# Helical minibinder design against PTS fructose transporter subunit IIC

Target sequence, from Gammaproteobacteria: MDHLIEQQSDISEEFLMTLLCEVGQAKSTFMQAMLEARNHNFTESIELLKQGDEALANVHKSQTSLIGFDEGEGKVRMTLILTHIQDHIMTTMLCREIAEEIIELRKDLQGVAA

Starting binder, 74 residues: DDDDDDDNEFLIELVEDMLQDHREIKPFLRRELRYADRHGAGPSVRRALERALERVQALEDRTQQELQELRASQ

Structure prediction before any mutation:
Amino acid sequence: MDHLIEQQSDISEEFLMTLLCEVGQAKSTFMQAMLEARNHNFTESIELLKQGDEALANVHKSQTSLIGFDEGEGKVRMTLILTHIQDHIMTTMLCREIAEEIIELRKDLQGVAA
Amino acid sequence: DDDDDDDNEFLIELVEDMLQDHREIKPFLRRELRYADRHGAGPSVRRALERALERVQALEDRTQQELQELRASQ
Repeated sequence: MDHLIEQQSDISEEFLMTLLCEVGQAKSTFMQAMLEARNHNFTESIELLKQGDEALANVHKSQTSLIGFDEGEGKVRMTLILTHIQDHIMTTMLCREIAEEIIELRKDLQGVAA
Repeated sequence: DDDDDDDNEFLIELVEDMLQDHREIKPFLRRELRYADRHGAGPSVRRALERALERVQALEDRTQQELQELRASQ
């Protein structure tokens, strides 16, 4: 119950690790979608894309909450840790794009109607 | 033995996770490119996969360098 960001003082290493775990969960889900598409399980692959998108939406809500908290003082000073978490988010979004392209590739070459 | 090691250890762990991610994605992309080549996939999908591979390789190279710098600093 404890320790999503409830107050300004809750920006902690534990929160950042939790955010990183959620990003990693989304990435793992998108990689699973790629594997299912490789095996021609397109219904499961598309469902996994939806699950990963839900996980990413939660990550973005947490990010936006941090930005909104700091808007009154100007820009959040980015630490090295926050910078690398942003890189994980960007890589996860790339995985989502790749998964969609692999699904399209495998459907197209198998002659499956969209 | 000091508390400074906690921050450096956390950063190293983050960078190691990123490096592993890049290394896992890259062979996946290479396999799909070979599949696309073998089966005559359209140029737009092929180009998207090639661009993704180039981006993942650049990220891996940067991440590897960052890890070496973190380890060298302590």

The site on this PTS fructose transporter subunit IIC was almost entirely helical. The binder's first helix ran from target E13, M17 and I81, past H84, H88 and K27, to L35, I102 and L109. Its second helix lay against target L94, I98, E101 and L105.

All structures and binding effects here were predicted from modelled interfaces, not measured. Mutations always refer to the binder, and each candidate was compared with the parent sequence, the best design up to that point.

## The middle of the interface

D21H/E32R/V56T sharply reduced predicted binding. In the parent sequence, binder D21 and E32 on the first helix formed salt bridges with target K27 and R106, while V56 on the second only grazed target L94. Both acids were lost, and the new arginine may have been repelled by R106. The candidate could not be placed reliably on the target, and no single mutation could be blamed.

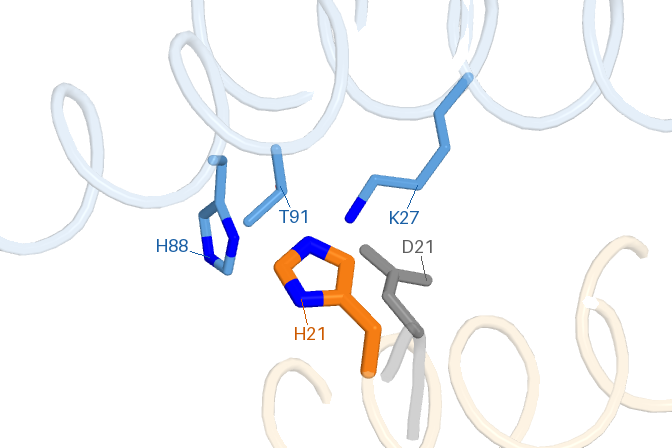
D21H near target K27, H88 and T91, with the old side chain in gray, the new one in orange and target residues in blue. Only one of the repeated predictions is pictured each time, with dashes for its possible hydrogen bonds; a bond that most other predictions lack is treated as absent in the text.

With V15N, predicted binding was essentially unchanged. The first-helix valine had rested against target H84. Asparagine hydrogen-bonded to that histidine instead, and binder L11 gained contact with it too. Polar and nonpolar contacts seemed about equally suitable here, and valine was retained.

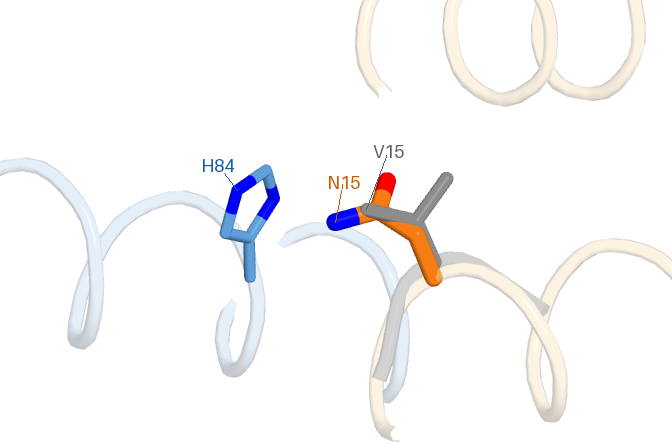
V15N beside target H84.

M18K also left predicted affinity about where it was. One turn further along, methionine had lain against target H84, D87 and H88. Lysine gave up H84, kept the other contacts and formed a salt bridge with D87. Binder F10 also reached target L16 and L20, and L11 reached H84. The cost of partly burying a charge may have offset these gains, and the mutation was not kept.

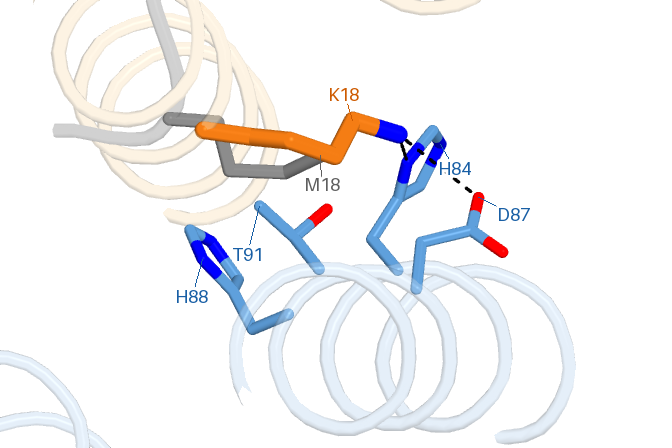
M18K among target H84, D87, H88 and T91.

## The nonpolar patch and the flanking second helix

Predicted affinity decreased with E24R/F28Y/E66A. Binder F28 had sat in a nonpolar patch formed by target M34, L35 and I102, whereas E24 and E66 only brushed target M31 and H84, respectively. Tyrosine's hydroxyl may have been awkward in that patch, but the model gave no dependable arrangement, and either of the other mutations could have contributed.

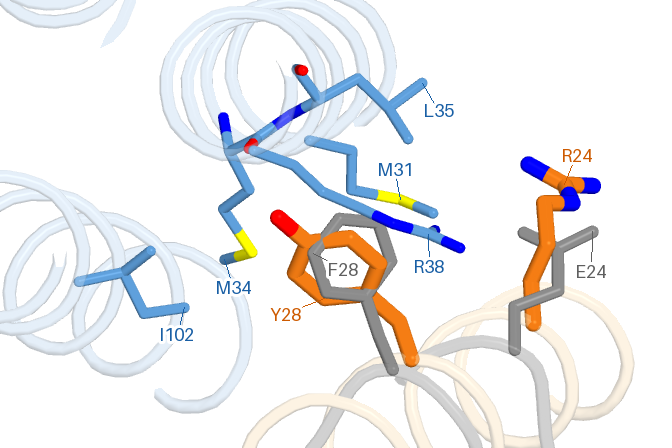
F28Y and E24R near target M31, M34, L35, R38 and I102.

E60I made no appreciable difference to predicted binding. Neither glutamate nor isoleucine at this second-helix position held a steady contact with the target, so the added hydrophobic surface had no evident partner. Elsewhere, binder D21 gained contact with target H88 and F28 lost contact with I102. The parent sequence stood.

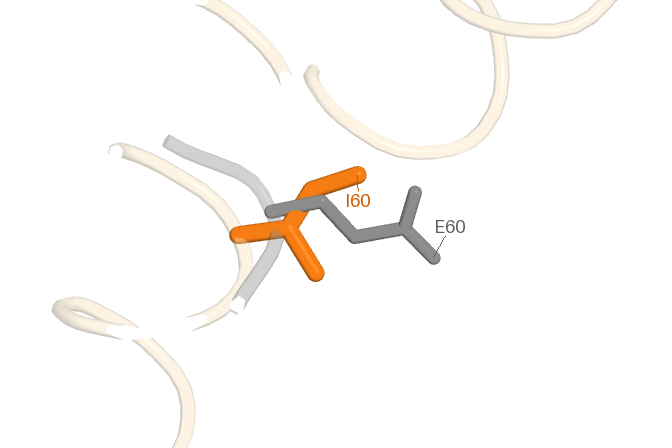
E60I, with no target residue close enough to be drawn.

For L11F/F28L/Y35F, predicted binding was reduced. These positions spanned the first helix: L11 had contacted target L80 and I81, F28 the patch around L35, and Y35 target L105, R106 and L109. All three replacements were hydrophobic, but they added bulk at 11, removed a ring at 28 and removed a hydroxyl at 35. With no trustworthy model of the complex, their effects could not be separated.

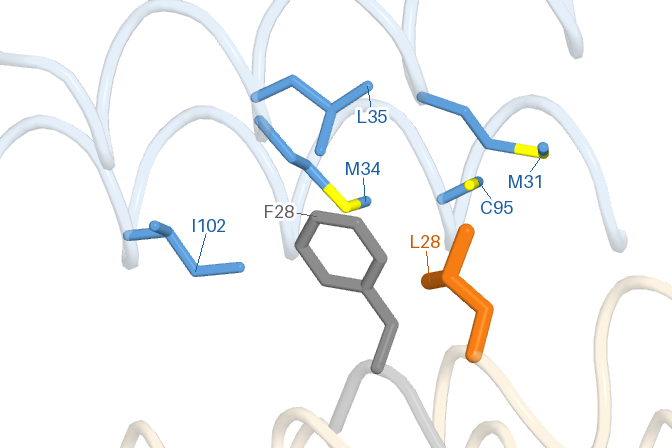
F28L near target M31, M34, L35, C95 and I102.

E66S left predicted binding unchanged. Glutamate, late in the second helix, had made only a glancing contact with target H84, and serine did the same. Neither length nor negative charge appeared to matter much there in this background, and the parent sequence was retained.

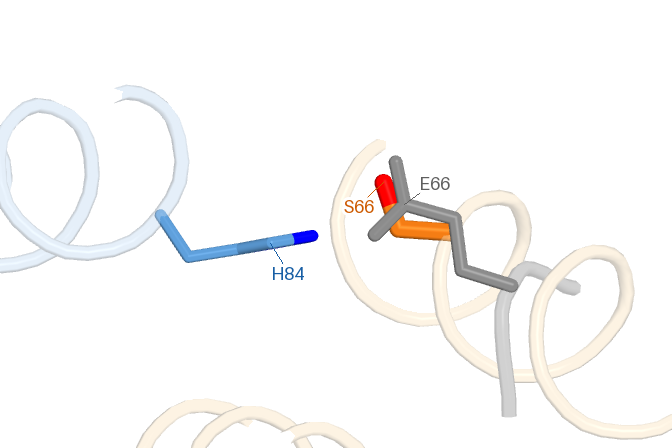
E66S near target H84.

## Around target I102, L105 and R106

E32G caused a large decrease in predicted affinity. Binder E32 had lain against target I102 and paired with R106, and without it no reliable bound position was found. Glycine removed both interactions and also tends to destabilize helices. The loss might therefore have reflected a loosened first helix as much as the missing charge.

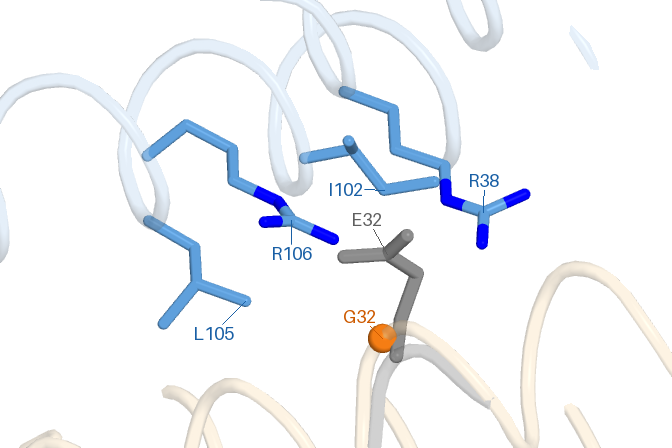
E32G laid onto the parent sequence's pose, near target R38, I102, L105 and R106.

Predicted binding fell steeply with F28Q/H39F/A41W. Glutamine replaced the binder ring that had covered target M34, L35 and I102. The other mutations enlarged H39, which had touched target L109, and loop residue A41, which had skimmed L105 and L109. A polar group in the nonpolar patch and crowding near the loop were both plausible causes, but the candidate's placement was too uncertain to distinguish them.

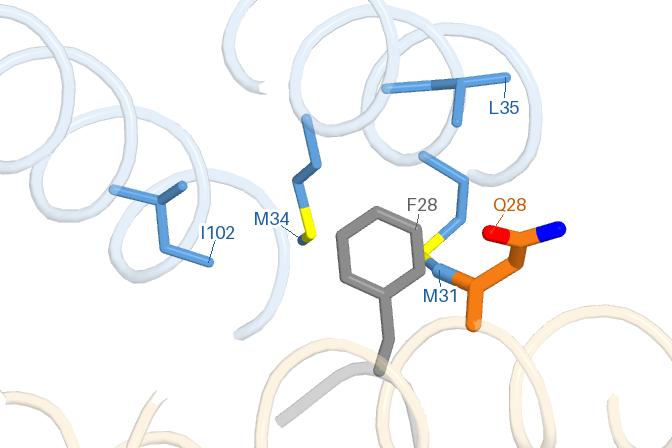
F28Q facing target M31, M34, L35 and I102.

E32R on its own greatly reduced predicted binding and yielded no credible bound structure. Where glutamate had paired with target R106, arginine would have brought a long, positively charged side chain close to both R106 and R38. Repulsion or crowding was the likely explanation, since arginine suits a helix well. This mutation could have accounted for the earlier loss with D21H/E32R/V56T, though that did not clear the other two.

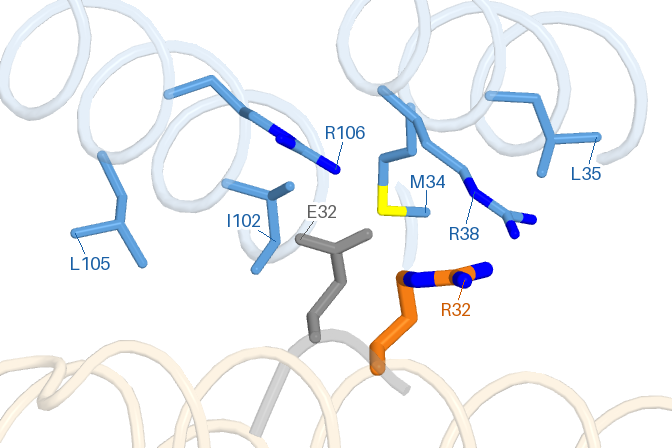
E32R among target M34, L35, R38, I102, L105 and R106.

## The target-facing side of the second helix

L11F/L49Y/R55W decreased predicted affinity substantially. On the second helix, binder L49 had lightly touched target E101, I102 and L105, and R55 had rested on L94. On the first, L11 had met target L80 and I81. Three new aromatic rings may have been too bulky, although no dependable complex emerged to show a clash. L11F had now appeared in two weaker-predicted candidates, but never alone.

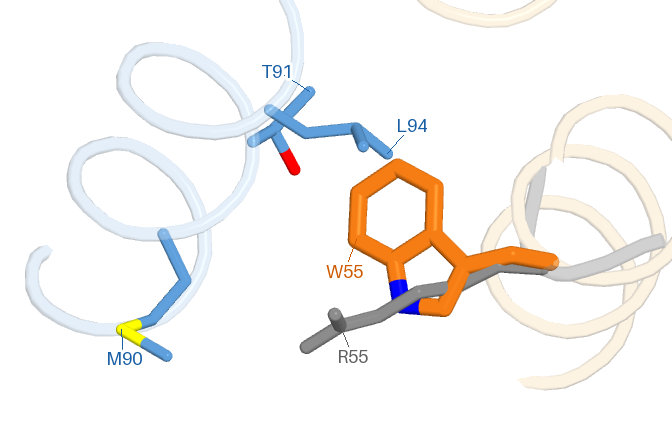
R55W laid onto the parent sequence's pose, near target M90, T91 and L94.

V45H produced a large increase in predicted affinity. Valine, near the start of the second helix, had reached only target L105. Histidine kept that contact, extended to E104 and D108, and hydrogen-bonded to D108. Binder A41 also settled against target L109, while M18 lost contact with H84. The imidazole ring probably suited this acidic rim because it could cover the leucine while offering a hydrogen bond to a carboxylate. This candidate became the parent sequence.

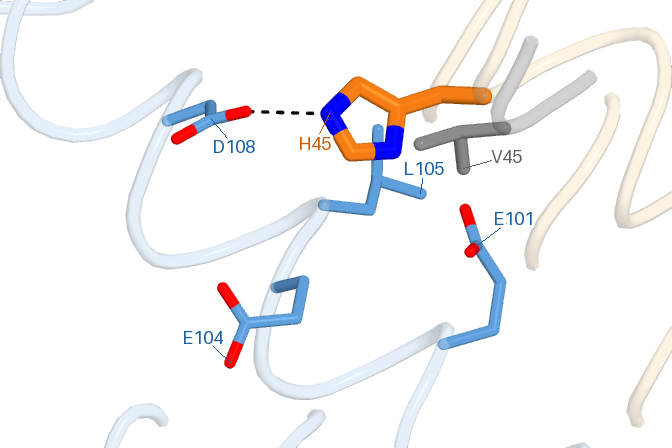
V45H beside target E101, E104, L105 and D108.

## Along the first helix toward its N terminus

Against the new parent sequence, D17L/E24N/F28L left predicted binding about the same. Binder D17 had grazed target H88, and E24 now formed a salt bridge with K27, but neither replacement held a steady contact. F28 had lain against target M34, L35, R38 and I102, whereas leucine only brushed M31, M34, L35 and R38. A backbone hydrogen bond from binder L14 to target H88 also disappeared. The thinner contacts did not explain the neutral result, but the ring at 28 was evidently dispensable in this combination. None of these mutations was carried forward.

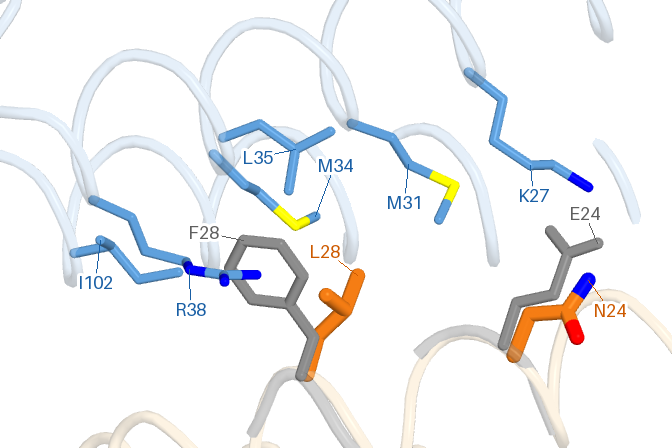
F28L and E24N near target K27, M31, M34, L35, R38 and I102.

Predicted binding improved with L14N. Binder L14 had touched target L20, with its backbone hydrogen-bonded to H88. Asparagine preserved the L20 contact and hydrogen-bonded to H84, so a small amide seemed well matched to the border between the leucine and the histidines.

Neighboring contacts shifted too and may have contributed. Binder N8 gained a hydrogen bond to target R77, M18 returned to H84, and D21 traded close contact with K27 for M31. Binder D7 and F10 drew away from target R77 and I81, respectively. L14N joined V45H in the parent sequence.

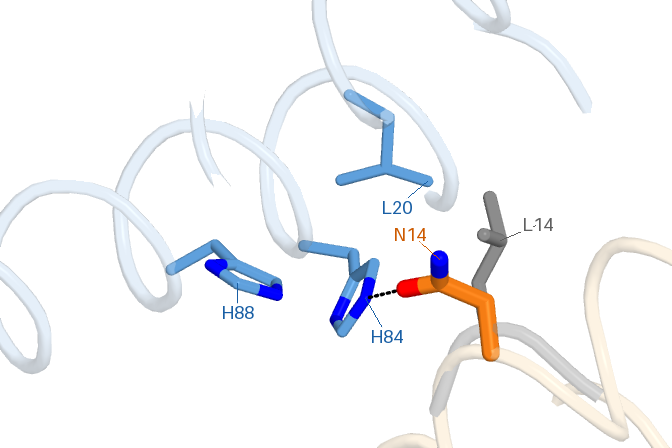
L14N near target L20, H84 and H88, with the previous binder laid onto the new pose.

D7F/V15I/E32A increased predicted affinity. Binder D7 had sat close to the like-charged target E13, whereas phenylalanine nestled against E13, L16, M17 and I81. Isoleucine at 15 kept valine's contact with target H84. Alanine at 32 gave up glutamate's salt bridge with target R106 and its contact with R38, only skimming I102 and L105. Elsewhere, binder D4 paired with target R77 but approached E13, F10 gained L20, and M18 again lost H84.

Replacing a repelled charge with a well-seated ring was a plausible source of the gain, although no candidate isolated it. The salt bridge at 32 was not essential in this background, consistent with alanine supporting the helix better than glycine and avoiding arginine's charge and bulk. All three mutations were kept.

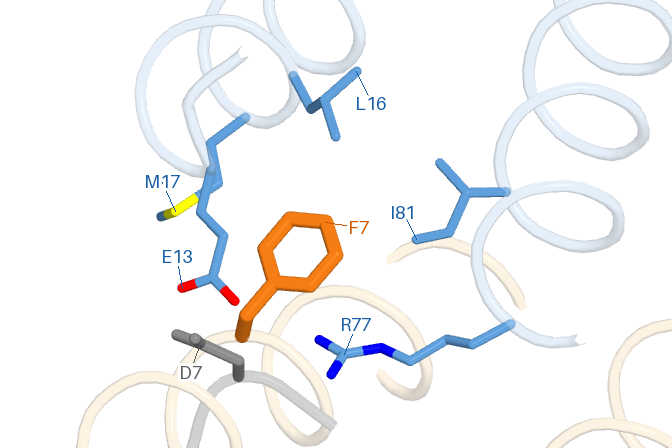
D7F among target E13, L16, M17, R77 and I81.

D4E had no clear effect on predicted binding. Near the binder's N terminus, aspartate had formed a salt bridge with target R77 while lying close to E13. The longer glutamate touched both only faintly. Losing an attraction and a repulsion together may have cancelled out, and aspartate was retained.

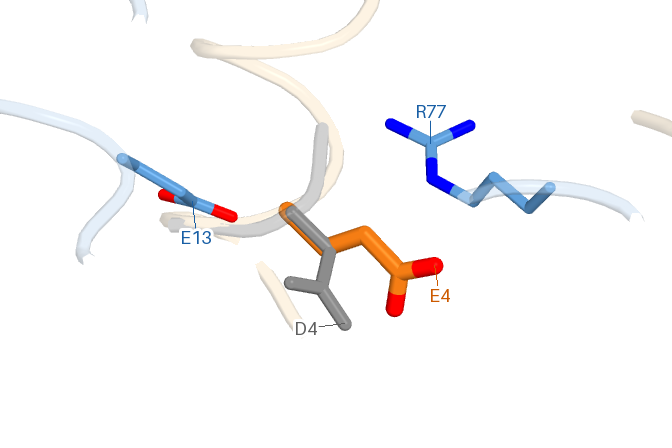
D4E near target E13 and R77.

## What the predictions favor at this site

The best design carried D7F/L14N/V15I/E32A/V45H. Its predicted binding was greatly improved over the start, and its interface was modelled with confidence.

Best sequence: DDDDDDFNEFLIENIEDMLQDHREIKPFLRRALRYADRHGAGPSHRRALERALERVQALEDRTQQELQELRASQ

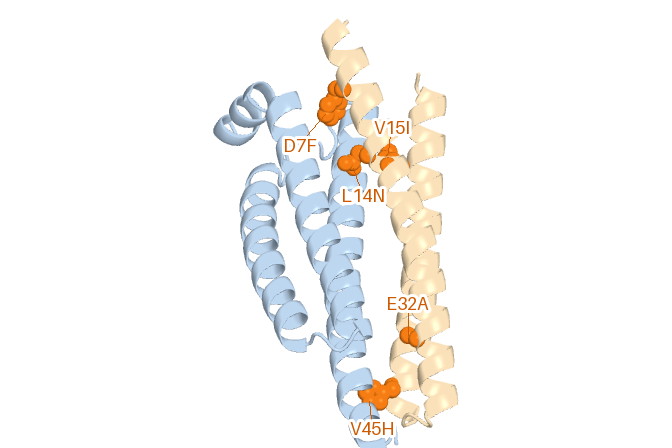
The whole final complex, with the target in pale blue, the binder in pale orange and side chains that differ from the start as orange spheres.

The predictions favored a long nonpolar contact surface with well-placed hydrogen bonds. The clearest evidence came from single mutations: histidine at binder 45, which finally covered target L105 and hydrogen-bonded to E101 and D108, and asparagine at 14, which finally hydrogen-bonded to target H84 and H88. Phenylalanine at 7, against target L16, M17 and I81, was supported only as part of a combination.

Binder F10 covered target M17, L20 and C21, while I25 and F28 shared the patch around M34. Binder L29 and A52 met target I98, and Y35, H39 and A41 met L109. Salt bridges linked binder D21, R55 and R62 to target K27, E97 and D87, respectively. These contacts were reasonable to preserve, although none was tested in isolation.

At binder 32, the predictions accepted glutamate or, in combination, alanine, and strongly disfavored glycine and arginine. Candidates with polar replacements at 28 or phenylalanine at 11 also had reduced predicted binding, though always alongside other mutations. The single substitutions at 4, 15, 18, 60 and 66 changed little, so a new hydrogen bond, salt bridge or hydrophobic side chain did not by itself guarantee higher predicted affinity.